# Side-chain swaps in a nanobody against a Shewanella lipoprotein

Our target is a J517_1871 family lipoprotein from Shewanella algae.

Target sequence: MMKKVLLLLLVVFSYGCKSPLDDILDNKFSLIKPTTPEREYVGVWTGSSGPYLLTINVNSNGYGYYCSSWNERNYLGKIKYYNKSIFFQDGTSIKLSINNNSVIGTDNYSKKDIYFVHDNELIEASPYCSKHIK

Starting nanobody, numbered sequentially along its chain: QVQLVESGGGLVQPGGSLRLSCAASGIVNFNGPHGWYRQAPGKQRELVARSLSIDVPYYADSVKGRFTISRDNDKSTVYLQMNSLKPEDTAVYYCNIDLGSFFSGYRLKSWGQGTQVTVSS

Predicted complex (target, then binder):
Amino acid sequence: MMKKVLLLLLVVFSYGCKSPLDDILDNKFSLIKPTTPEREYVGVWTGSSGPYLLTINVNSNGYGYYCSSWNERNYLGKIKYYNKSIFFQDGTSIKLSINNNSVIGTDNYSKKDIYFVHDNELIEASPYCSKHIK
Amino acid sequence: QVQLVESGGGLVQPGGSLRLSCAASGIVNFNGPHGWYRQAPGKQRELVARSLSIDVPYYADSVKGRFTISRDNDKSTVYLQMNSLKPEDTAVYYCNIDLGSFFSGYRLKSWGQGTQVTVSS
């Protein structure tokens, strides 16, 4: 009984421990065909992803851009919306959901939530991202 | 394992052009930050050009208007077009790629072995 339970726990942990590097090394971004997002997802959103401040600009056609920064460490690229997910140009992704008119991103790797605020005027974005996000 | 191989260096006269290539293996359709650095003898390695996946590359003041960074996603290859070369551009040129993500708390960069560029009259 204990051995079977231990095997099941190991399998569960394996499924929950996806690495961003796997998606970066085998990037499928070019294969994503964007879809029209729900209206609630459209716009500019800023939230924290670990130490990074992430801003996404989601266009109504399912295309867009992201920018994130932590001190001098910056990432900038394209995004695609597909089936309640944002796919980043580097091959990584998050899932989106709505809670009380707020957008929540779920990190596909750590399963932690990113609490977005609406930020069309780029007030919450980092200084770098407010200047460089498209 | 990700490996980077630079090529396209060589001996060229002042005013000449070279195109450096950086081929990445172990990556399919890499689309992250990348850059070119150079190191002259007795000097520290310096940033020459950097791109954060989309447009508006950064260039060091000493190379602006003469050098152009680009990429071919289908070949996982990064390029540096070098025009109007000067003796001061003589160095070993290195490419790098950033395998990090804003989902991780660490940076992971990969470097190539370098390619020699010599500008001599």

Every structure and binding effect here is a computed prediction, not a measurement.

## S101I + F102L + R107T

We begin in the binder's CDR3 loop. Ser101 rests on target Pro20, Phe102 sits in a largely aromatic pocket including Tyr52, Tyr66 and Phe88, and Arg107 lies against Arg73.

In predicted binding, the S101I + F102L + R107T variant falls far below our baseline, the starting nanobody. No reliable pose emerges, and we cannot blame any single swap.

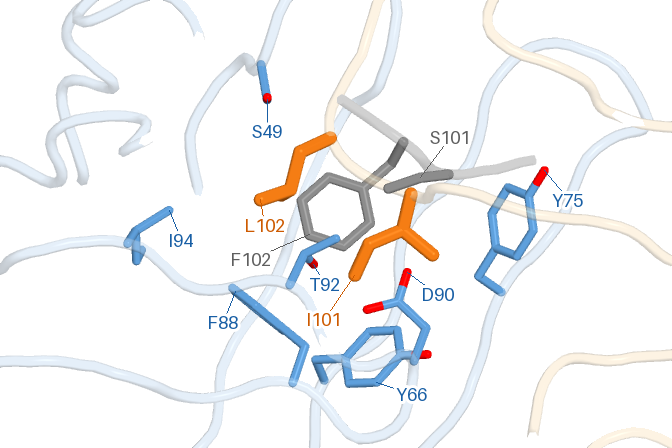
F102L and S101I near target Tyr66, Tyr75 and Phe88, with old side chains gray, new ones orange and target residues blue. These views use one predicted model apiece and draw its polar contacts as dashes; only those that persist from model to model count as bonds in the text.

## V28T + L52Y + I54D

The backbone of binder Val28, in CDR1, hydrogen-bonds to target Leu25 and Asn27. In CDR2, Leu52 touches target Asn74, and Ile54 nestles against Tyr65, Leu76, Gly77, Lys78 and Lys134.

In simulations of the complex, this variant binds far less favorably than the baseline. Its placement is uncertain. Burying a charge at position 54 could be costly, though that swap is not isolated.

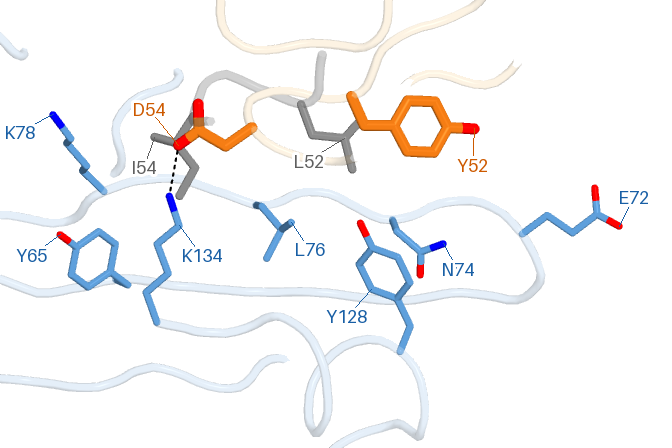
I54D and L52Y near target Tyr65, Asn74, Leu76 and Lys78.

## I27K + S101R + S104L

Binder Ile27 leans on target Leu25 and Ser101 on Pro20, while Ser104 only grazes Tyr52.

When we examine predicted binding, the result is a large loss relative to the baseline. There is no dependable pose to inspect, but the new positive charges may suit those nonpolar neighbors poorly.

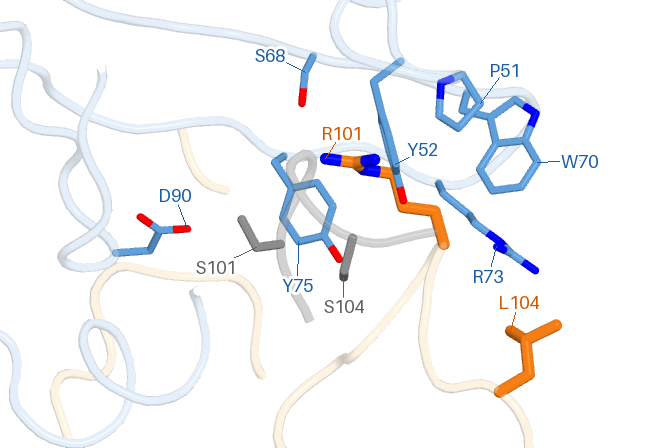
S101R and S104L, laid onto the baseline's pose, near target Tyr52, Trp70, Arg73 and Tyr75.

## L99E

Now consider Leu99 in CDR3, which just brushes target Leu21, Ile24 and Leu25.

With L99E in place, binding is predicted to be much weaker than the baseline's. The binder finds no convincing position. Glutamate probably gives up water beside this greasy helix without gaining a partner for its charge.

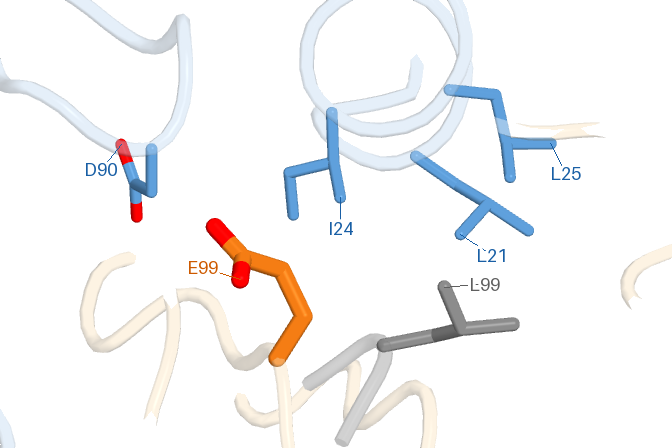
L99E beside target Leu21, Ile24, Leu25 and Asp90.

## F102V

Binder Phe102 fills the pocket formed by target Tyr52, Leu54, Tyr66, Ser68, Tyr75 and Phe88.

When F102V is modeled, the complex is greatly destabilized relative to the baseline. We get no trustworthy pose. Valine is hydrophobic too, but it is probably too short to reach the pocket's walls.

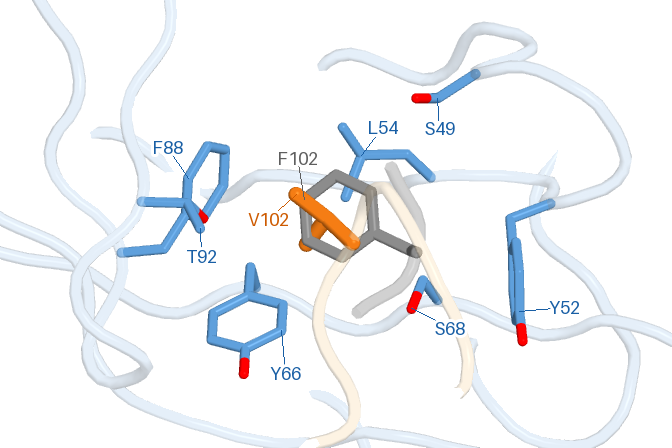
F102V among target Tyr52, Leu54, Tyr66 and Phe88.

## S53M

Ser53, in CDR2, makes only glancing contact with target Leu76 and Gln89.

S53M lowers the binder's predicted affinity from the baseline. Methionine settles against target Gln89, but binder Asn29 loses a hydrogen bond to target Asn27, and binder Pro33 and Leu52 leave Tyr75 and Asn74. Making room for it seems to cost contacts elsewhere.

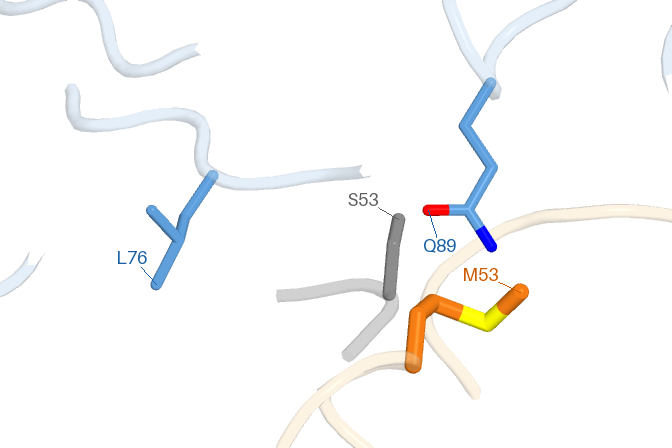
S53M beside target Leu76 and Gln89.

## P33K + S53R + F103L

Binder Pro33 rests on target Tyr75, Ser53 skims Leu76 and Gln89, and Phe103 covers Phe88, Thr92, Ile94, Asp107 and Tyr109.

This variant's computed binding underperforms the baseline. Leu103 keeps the old contacts and adds target Ser93, but Lys33 and Arg53 hardly engage, and CDR1 loosens from target Leu25 and Asn27. That loosening may explain the loss, whichever swap causes it.

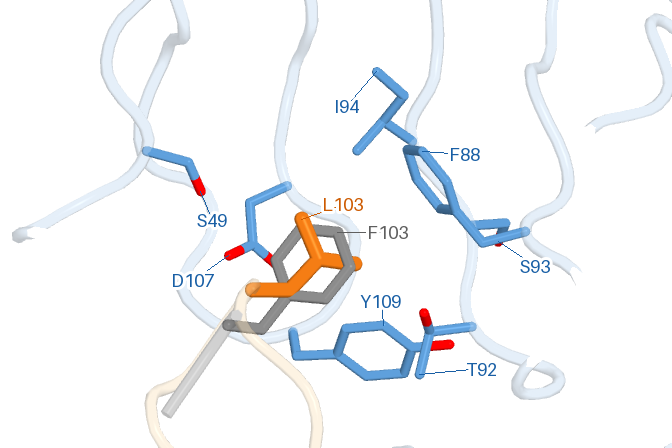
F103L against target Phe88, Thr92, Ile94 and Tyr109.

## S101N

Back in CDR3, we change only Ser101, the small residue touching target Pro20.

In simulations, the S101N variant binds much less favorably than the baseline. No clear pose results. Since both side chains are polar and neutral, limited room is a plausible explanation.

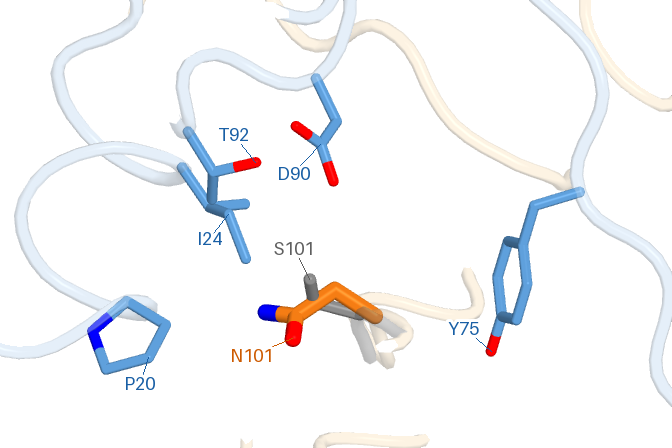
S101N near target Pro20, Ile24 and Asp90.

## N29S + N31Y + S101F

Binder Asn29 hydrogen-bonds with target Asn27, Asn31 bonds to and lies against Gln89, and Ser101 meets Pro20.

For this variant, the binding prediction is a large loss against the baseline. Its placement is unresolved. Bulk at position 101 is again a suspect, although the CDR1 swaps may contribute.

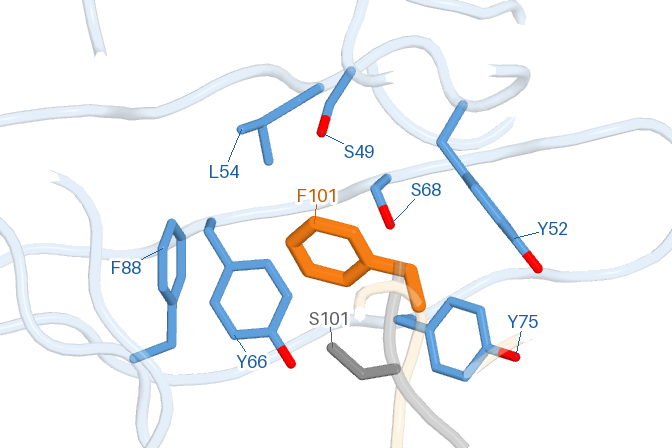
S101F near target Tyr52, Tyr66, Tyr75 and Phe88.

## N31H

Here we swap only binder Asn31, whose partner in both packing and hydrogen bonding is target Gln89.

With N31H in place, predicted binding is stronger than the baseline's. Histidine stays against Gln89 without the hydrogen bond, and binder Leu52 picks up target Tyr128. The ring may offer a better packing surface, though the contacts don't settle this. We carry N31H forward in the new baseline.

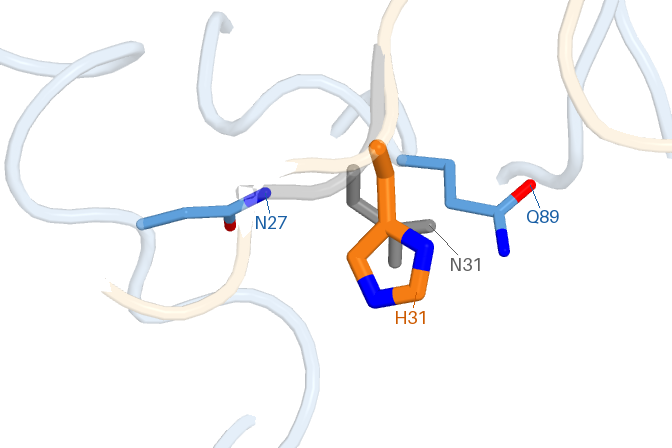
N31H beside target Asn27 and Gln89.

## I54F

In this baseline, binder Ile54 fits against target Tyr65, Leu76 and Gly77, and its backbone hydrogen-bonds to Lys134.

When I54F is modeled, the complex is destabilized. Phenylalanine touches the same residues but loses that hydrogen bond. The site seems to prefer isoleucine's compact, branched shape to a broad ring.

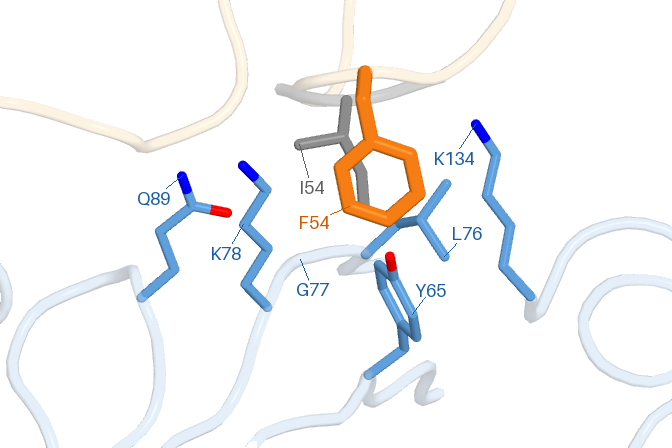
I54F against target Tyr65, Leu76, Gly77 and Lys134.

## N29R

Binder Asn29 uses both its backbone and its side chain to hydrogen-bond with target Asn27.

N29R decreases the expected affinity relative to the baseline. Arginine forms a salt bridge with target Asp26 and backbone bonds with Leu25 and Asn27. But the pose shifts: binder Val28 loses its bond to Asn27, His31 leaves Gln89, and Pro33 leaves Tyr75. Here the rearrangement apparently costs more than it returns.

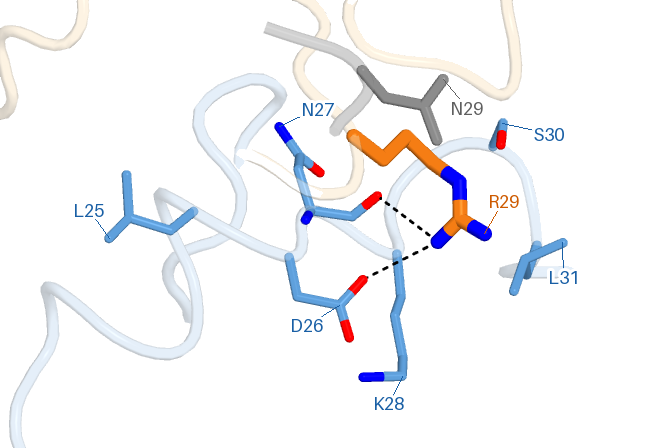
N29R near target Leu25, Asp26 and Asn27.

## I27V + N29R + F102M

In the N31H baseline, binder Ile27 touches target Leu25, Asn29 bonds with Asn27, and Phe102 occupies the aromatic pocket.

This variant's predicted binding far outperforms the baseline. Val27 keeps target Leu25, Arg29 bridges to Asp26, and Met102 retains the pocket contacts except Ser68. The pose shifts again, and binder His31 now hydrogen-bonds to target Ser30.

Remember that N29R alone loses ground, so I27V, F102M or both make the difference. Perhaps flexible methionine fills the pocket while accommodating the shift, but we cannot separate their effects. All three swaps join the baseline.

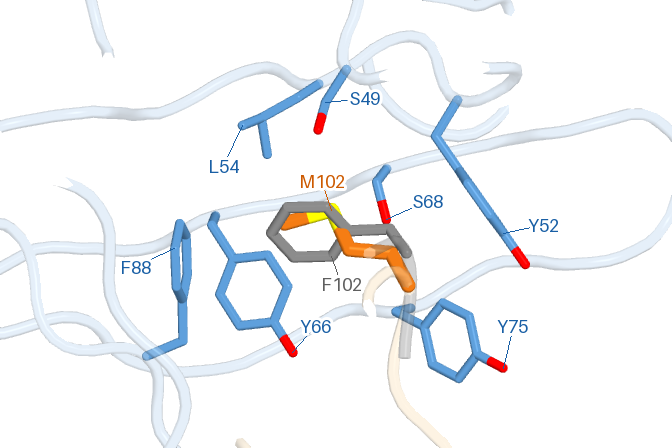
F102M among target Tyr52, Leu54, Tyr66, Tyr75 and Phe88.

## V27I + R29S + H31I

Binder Val27 touches target Leu25, and Arg29 pairs with Asp26. His31 lies against target Asn27, Phe29 and Ser30, hydrogen-bonding to Asn27, Ser30 and Gln89.

Looking at computed binding, we find a large loss relative to the baseline. Ile27 and Ser29 scarcely reach the target, Ile31 has no lasting contact, and Val28 loses its backbone bond to Leu25. New packing by binder Phe30 and Pro33 apparently cannot replace the polar network.

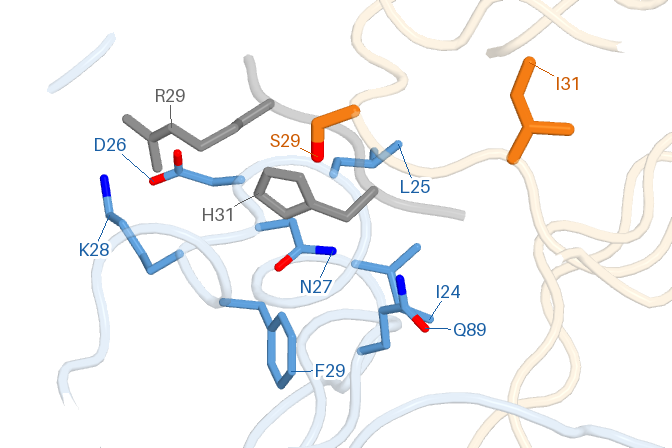
R29S and H31I near target Leu25, Asp26, Asn27 and Gln89.

## H31V + G32N + I54D

Binder His31 bonds to target Asn27, Ser30 and Gln89, Gly32 has no regular partner, and Ile54 sits on the patch around Tyr65 and Leu76.

With these swaps in place, modeled binding is far weaker than the baseline's. No credible pose remains. Valine cannot make histidine's side-chain hydrogen bonds, and aspartate again replaces a hydrophobic contact. Either could matter, as could losing glycine's flexibility.

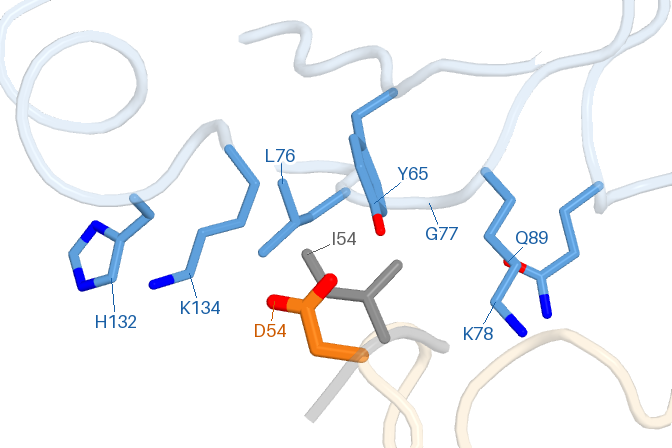
I54D, laid onto the baseline's pose, near target Tyr65, Leu76, Lys78 and Lys134.

## R107D

Binder Arg107 sits close to target Arg73, positive beside positive, and this swap reverses its charge.

When R107D is modeled, the complex is less stable than the baseline's. Aspartate makes no persistent target contact, perhaps because it is too short to reach Arg73. The contacts don't explain why removing an apparent repulsion hurts.

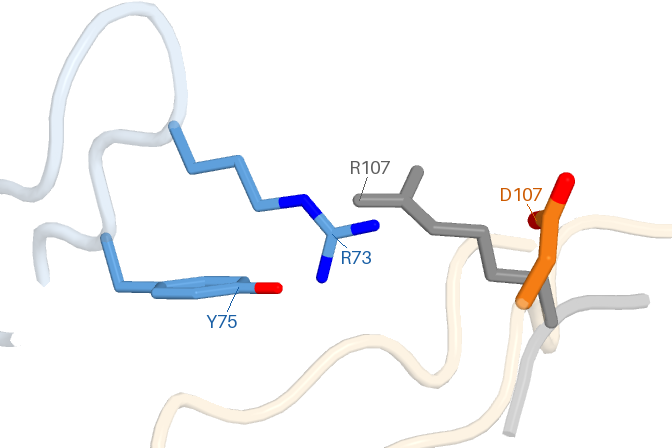
R107D near target Arg73 and Tyr75.

## I27V + N29R + N31H + F102M

Our best design overall carries these four swaps. It is predicted to bind far better than the starting nanobody, with a confidently modeled interface.

Final sequence: QVQLVESGGGLVQPGGSLRLSCAASGVVRFHGPHGWYRQAPGKQRELVARSLSIDVPYYADSVKGRFTISRDNDKSTVYLQMNSLKPEDTAVYYCNIDLGSMFSGYRLKSWGQGTQVTVSS

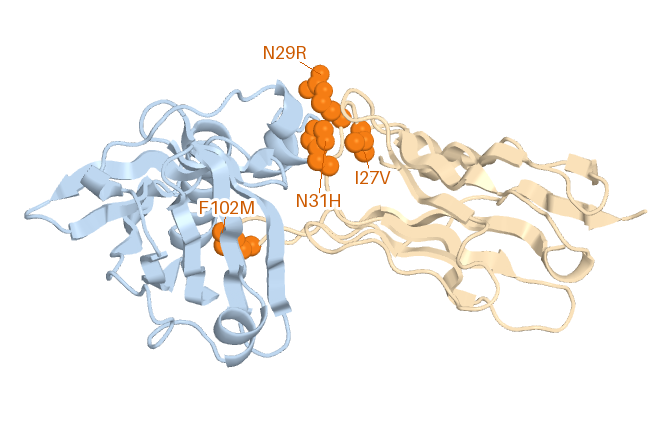
The whole final complex, with the target pale blue, the binder pale orange, and I27V, N29R, N31H and F102M as orange spheres.

So what does this target want? In CDR1, the predictions favor a polar network: backbone bonds from binder positions 28 and 29, and histidine at 31 reaching target Asn27, Ser30 and Gln89. Arginine at 29 pairs with target Asp26, but among these variants it is favored only alongside Val27 and Met102.

Elsewhere, they favor hydrophobic side chains of fitting shape. That means isoleucine at binder position 54, leucine at 99 beside the target helix, and methionine or phenylalanine at 102 in the aromatic pocket. Phe103 stays against target Phe88 and Tyr109, though it is never tested alone. Small serines suit binder positions 53 and 101, where they end up hydrogen-bonding to target Leu76 and Asp90, respectively.

The predictions argue against enlarging those serines, shortening 102 to valine, placing a ring at 54, or putting a negative charge at 99, 107 and probably 54. They also suggest weighing every new contact against what it displaces elsewhere.